Shaping a minibinder for a HepT-like domain-containing protein

A phenylalanine lies amid valines, an alanine and a glycine on a helical face of the target, a HepT-like domain-containing protein. Polar and charged residues border this greasy patch, and an 82-residue minibinder is modelled against it.

Target sequence: MANVKDKIFAELDNIERVLIELKKAKNRKTKELVVLVGIGAFLQNIYTGMENIIKQFLLHQNIPIPESSTWHKDLLNLAVERNIISKKTYDRIGKYLVFRHFFAHAYGFLIDEKKLKPLMEDISKDYSEFKGEINQYLLKLKE

Starting binder: SKRDKFLSILSSAASFFRSQNSDDADFLFNVLKLIAEAVPTRDNLDEAIGIVISILDVFSSKFPDRESVDKFKDSLKRLRDQ

Modelled complex:
Amino acid sequence: MANVKDKIFAELDNIERVLIELKKAKNRKTKELVVLVGIGAFLQNIYTGMENIIKQFLLHQNIPIPESSTWHKDLLNLAVERNIISKKTYDRIGKYLVFRHFFAHAYGFLIDEKKLKPLMEDISKDYSEFKGEINQYLLKLKE
Amino acid sequence: SKRDKFLSILSSAASFFRSQNSDDADFLFNVLKLIAEAVPTRDNLDEAIGIVISILDVFSSKFPDRESVDKFKDSLKRLRDQ
């Protein structure tokens, strides 16, 4: 119990550190391609942090981590099934998974501020809702 | 030049990440390659160096050999200070 809480809090702290870096990049008056690539990398890192939190809960409960070619999506589905996150939060954070597939697959070559804008504008609110549900789940865990 | 040194550090870091056999390393390899392609057209080299330092910093804990990642960060910090 204490070990999983420590791991969860460490992941939350890491995400919040990356949000500071994302905010700096987001607030630049002009966003040249290097800045947009940086924002994409920060969004990717934040999303992976959310997945790592879900994985820690599943590992603590001895639930196997999905390993199929669709494991990212399967992980989020399992998180909803296990009430780690709500369907609403699933829908909100799923757009970062879609972005991750696009960014990784396209090698960032087609990265576009119009595609990034809704993501970088929403990420703080989406993270806050995710964090709130993670904290509620932690309170439900027994000893 | 400062630009040539930056591109050299990016090339070395990309080669390191290509060798690491992980999803995070594959991602970083592609990010560094994309930045290297963009830098020749940039007016503000120090901004590009700063972005790469930040990227390496947020990803360094993902790698068993974070000491190598930290060395790339340090090289970039020294280059920025020139």

Nothing here is measured in a lab: both the structures and the effect of each swap are computed. Every swap is made in the binder's working design, meaning the best one so far.

Where does E to I at position 47 stand relative to the starting binder?

Result: Ahead in predicted binding, and it becomes the working design. On binder helix 3, E47 forms a salt bridge with target R28 but lies near the like charge of target E32. Isoleucine still rests against R28, and probably helps by removing that repulsion. Binder I51 gains target V35, while binder R42 loses target E32 and V34.

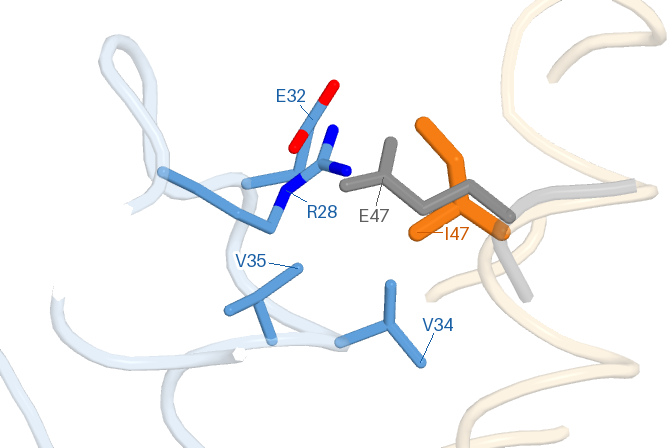
E to I at position 47, with the old side chain gray, the new one orange, and target R28, E32, V34 and V35 blue. Here and below, any dashes link polar atoms that lie close in one sampled model; only those that persist from model to model count as bonds in the text.

Is L to Y at position 34 worse than the working design?

Result: Yes, predicted binding is far worse. On binder helix 2, tyrosine keeps leucine's contacts with target Y107 and G108 and adds L33 and V37. The ring may fit poorly despite touching more.

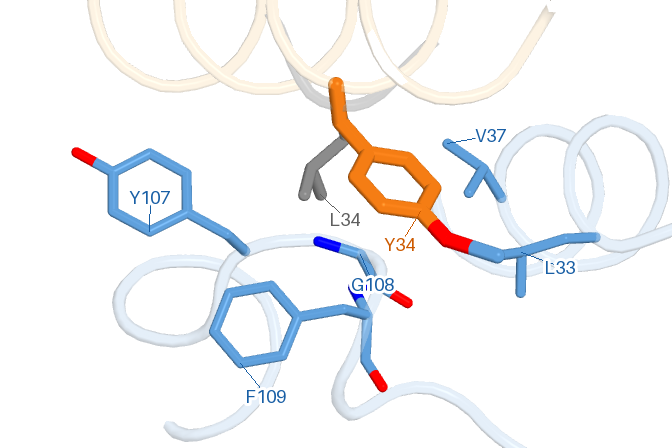
L to Y at position 34, with target L33, V37, Y107 and G108.

Before N to D at position 44 goes on the order sheet, does it hurt?

Result: Yes, predicted binding suffers badly. Neither residue makes steady contact with the target from this binder loop. Binder I55 gains target F42 and binder N30 loses target Y107, which hardly explains so large a drop.

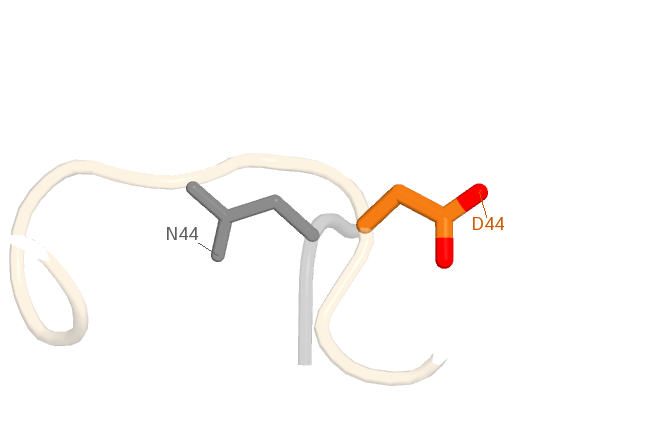
N to D at position 44, with no target residue close enough to draw.

How does S to R at position 54 compare with the working design?

Result: It falls behind in predicted binding. On binder helix 3, serine's hydrogen bond to target E21 becomes a salt bridge, and contact with target F42 remains. Binder N30 and R42 gain contacts too, but binder L34 loses target G108 and binder I51 loses target V35. The lost packing may outweigh the gains.

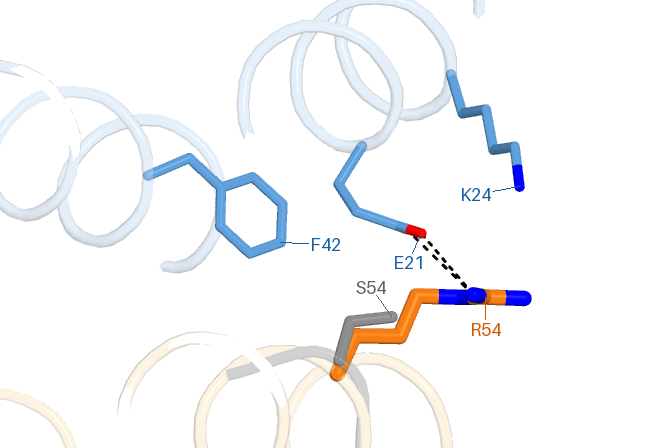
S to R at position 54, with target E21, K24 and F42.

Does I to M at position 51 make a worse design?

Result: No, it is predicted to bind better, and the swap is kept. From binder helix 3, isoleucine touches target V34 and V35, while methionine also reaches G38 and F42. Its longer, flexible chain probably fills the space over the glycine, which has no side chain. Binder I55 also gains target G38, although binder N30, I47 and S54 lose contacts.

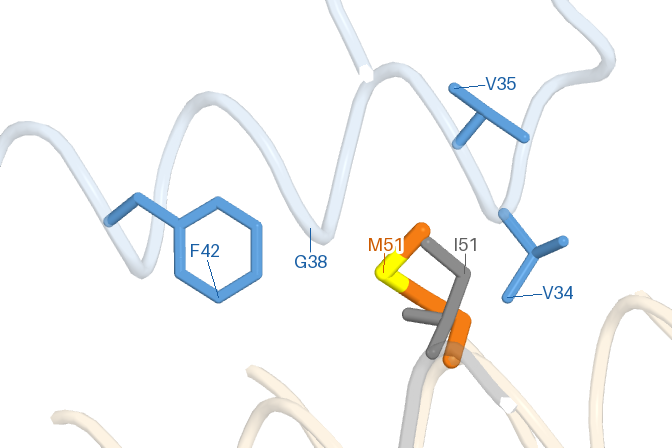
I to M at position 51, with target V34, V35, G38 and F42.

Would ordering I to E at position 47 do any harm?

Result: Yes, modelled binding drops sharply. Isoleucine now only grazes the target, and glutamate restores the salt bridge with target R28. It also puts a negative charge back beside target E32, again the likely cost, and binder A38 loses target L33.

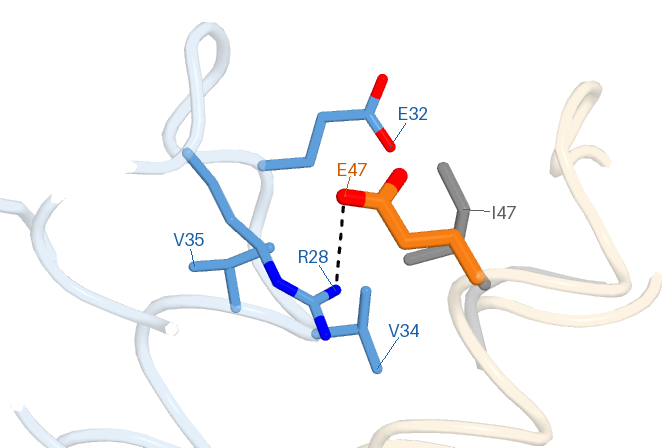
I to E at position 47, with target R28, E32, V34 and V35.

Where does V to M at position 58 place the design?

Result: Far behind in predicted binding. On binder helix 3, valine nestles against target V18 and F42, and its backbone hydrogen-bonds to target N45. The methionine design cannot be placed reliably, so its contacts are unknown. The longer chain may overfill this spot.

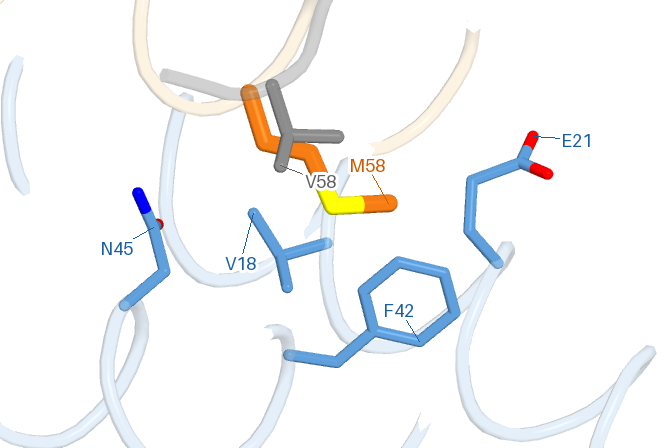
V to M at position 58, with target V18, E21, F42 and N45.

Is I to R at position 47 worse than the working design?

Result: Yes, it is predicted to bind less well. Where isoleucine makes little contact, arginine pairs with target E32 but sits near the positive target R28, mirroring glutamate's situation. Binder A38 again loses target L33. Either charge seems to meet an unfriendly neighbor here, which would favor a neutral side chain.

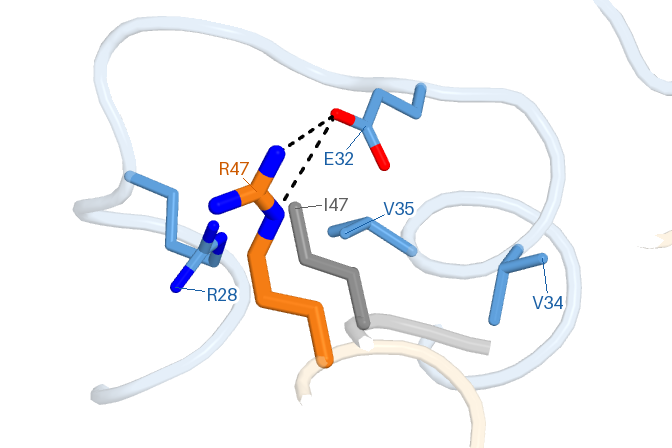
I to R at position 47, with target R28, E32, V34 and V35.

Before ordering F to S at position 59, should I expect a cost?

Result: Yes, a large one in predicted binding. On binder helix 3, phenylalanine lies against target A41 and N45, whereas serine offers only a hydrogen bond to N45. Binder M51 and I55 lose some packing as well. A small polar group apparently cannot replace the surface the ring covers.

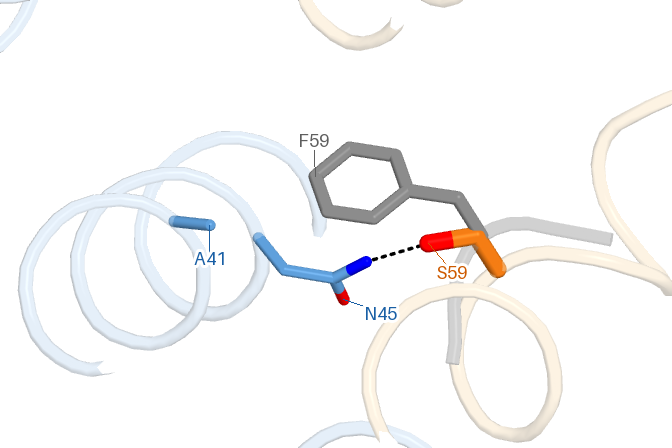
F to S at position 59, with target A41 and N45.

How does D to N at position 23 stand against the working design?

Result: Behind it in computed binding. On binder helix 2, aspartate hydrogen-bonds to target W71 and H72, and through its backbone to target R100. Asparagine holds none of these steadily. The shapes are similar, which suggests that the charged carboxylate is the better hydrogen bond acceptor here.

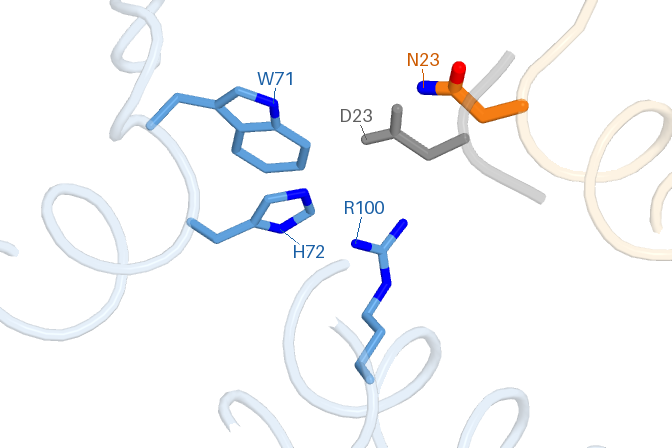
D to N at position 23, with target W71, H72 and R100.

Is the design worse with D to T at position 43?

Result: Yes, far worse in predicted binding. From a binder loop, aspartate touches target L33 and V34 and hydrogen-bonds to their backbone, while threonine only brushes target E32 and V34. Aspartate probably caps the free backbone NH groups at the start of that target helix, a job well suited to its negative charge.

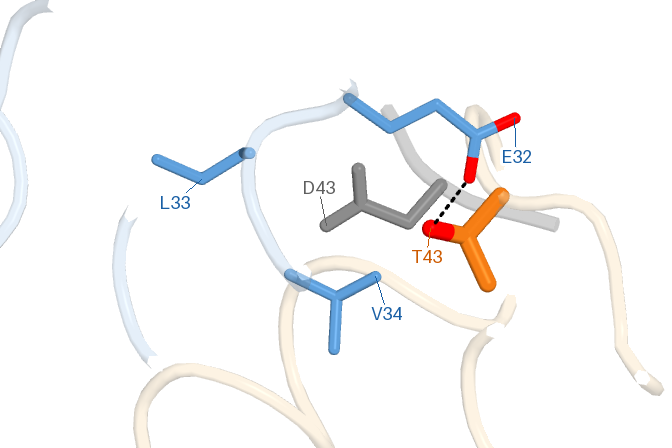
D to T at position 43, with target E32, L33 and V34.

If I order L to S at position 34, does it hurt?

Result: Yes, expected binding suffers greatly. Leucine now leans on target V37, and with serine no dependable arrangement of the complex emerges. Serine is probably too small and polar for this greasy surface.

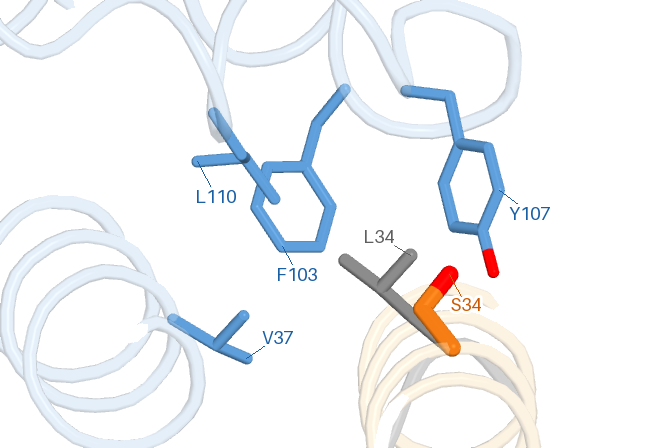
L to S at position 34, laid onto the working design's pose, with target V37, F103, Y107 and L110.

Where does S to G at position 61 land relative to the working design?

Result: Behind it in predicted binding. Serine only skims target N14, and glycine makes no lasting contact. The cost may instead come from glycine's flexibility loosening binder helix 3.

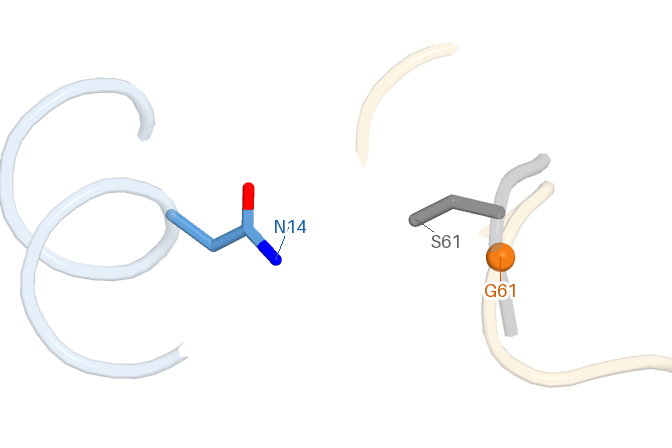
S to G at position 61, with target N14.

Does E to L at position 37 make things worse?

Result: Yes, modelled binding is much worse. Neither residue engages the target steadily from this spot on binder helix 2. Binder D23 loses its hydrogen bond to target H72, but the contacts leave the size of the drop unexplained.

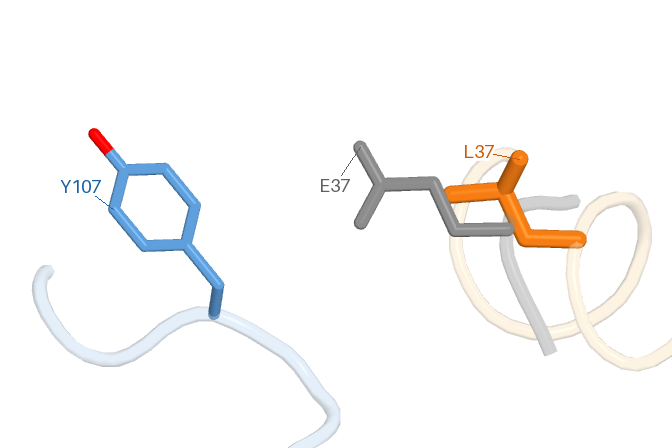
E to L at position 37, with target Y107.

Before E to Q at position 37 is ordered, is there a penalty?

Result: No, it is predicted to be essentially neutral, and the working design keeps E37. Glutamine also lacks steady target contact, and the same bond to target H72 disappears, so that loss is unlikely to explain leucine's result. Polarity may matter more than charge here.

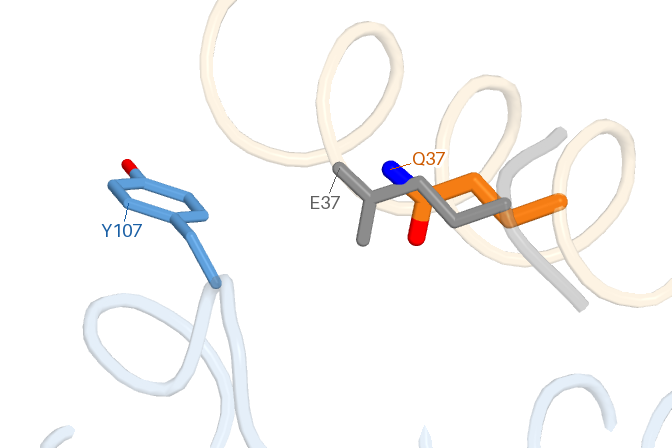
E to Q at position 37, with target Y107.

How does L to W at position 34 compare with the working design?

Result: It trails far behind in predicted binding. Leucine sits against target V37, whereas the tryptophan design has no trustworthy placement. Taken with tyrosine and serine, this suggests that the spot needs a medium-sized aliphatic side chain.

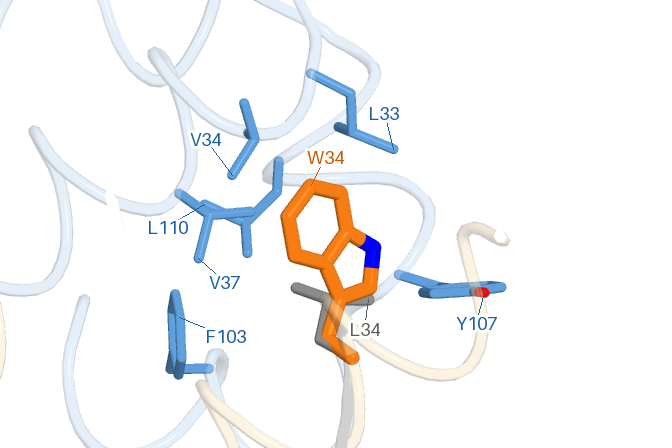
L to W at position 34, laid onto the working design's pose, with target L33, V37, F103 and Y107.

Is F to R at position 27 worse than the working design?

Result: Yes, computed binding is far worse. On binder helix 2, phenylalanine contacts target A41, Q44 and F103. With arginine the complex becomes uncertain, perhaps because a long, positive chain is unwelcome near target R100.

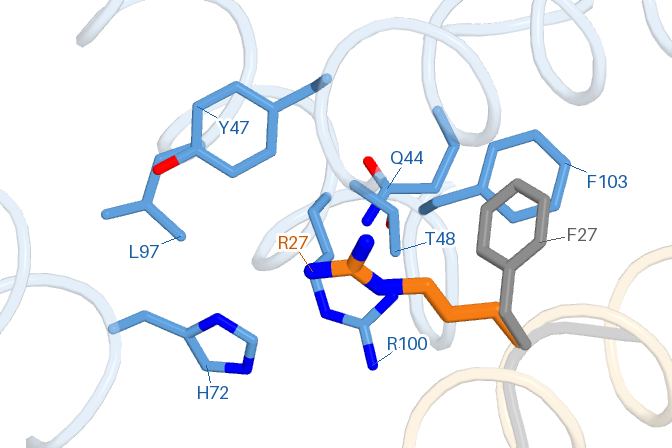
F to R at position 27, laid onto the working design's pose, with target Q44, H72, R100 and F103.

Before F to N at position 27 goes on the order sheet, does it hurt?

Result: No, it is predicted to help binding, and the swap is kept. Of the ring's partners, asparagine retains only target Q44. Elsewhere, binder E37 gains a hydrogen bond to the backbone of target G108, binder A38 meets target V34 and binder I47 regains target R28, while binder D23, M51 and I55 give up contacts. A smaller, neutral residue may let the helices settle more favorably.

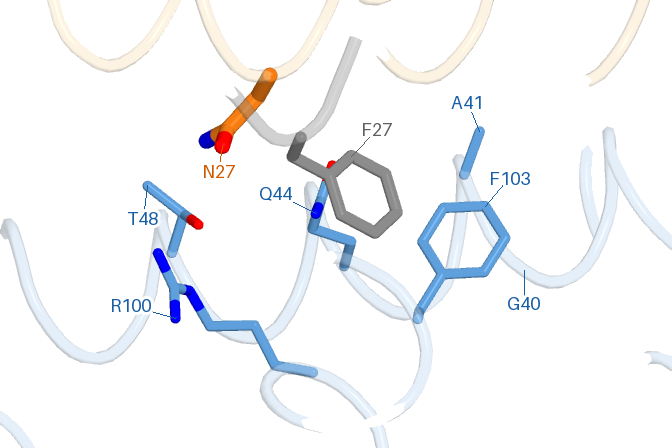
F to N at position 27, with target A41, Q44, R100 and F103.

The best design overall combines E to I at position 47, I to M at position 51 and F to N at position 27. It is predicted to bind far better than the start, and its interface is modelled with confidence.

Final binder: SKRDKFLSILSSAASFFRSQNSDDADNLFNVLKLIAEAVPTRDNLDIAIGMVISILDVFSSKFPDRESVDKFKDSLKRLRDQ

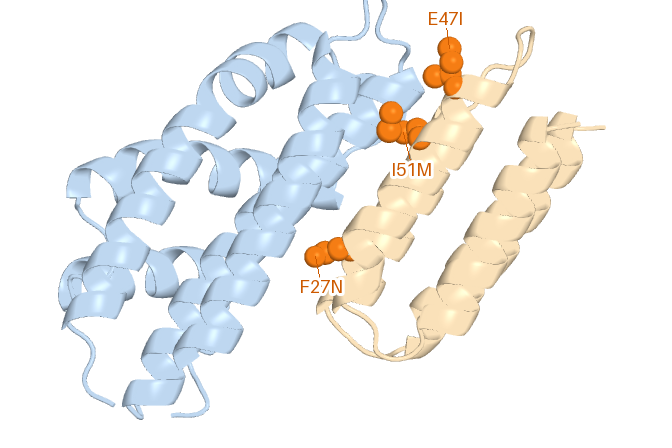
The whole final complex, with the target pale blue, the binder pale orange and the side chains that differ from the start as orange spheres.

What does this target want from a binder? The predictions favor closely fitted nonpolar side chains on two helices. On binder helix 3, M51 reaches across target V35, G38 and F42, I55 and a compact V58 also meet target F42, and the ring of binder F59 covers target N45. On binder helix 2, V31, I35 and a medium-sized L34 cover the patch around target V37 and F103.

Around that core, they favor a small neutral amide at binder position 27, an uncharged residue at 47, aspartates at 23 and 43, asparagine at 44, serines at 54 and 61, and a polar residue at 37. They argue against either charge between target R28 and E32, and, in the binder, against arginine at 27 or 54, large rings or serine at 34, methionine at 58 and serine at 59. An added contact or salt bridge does not by itself mean better predicted binding.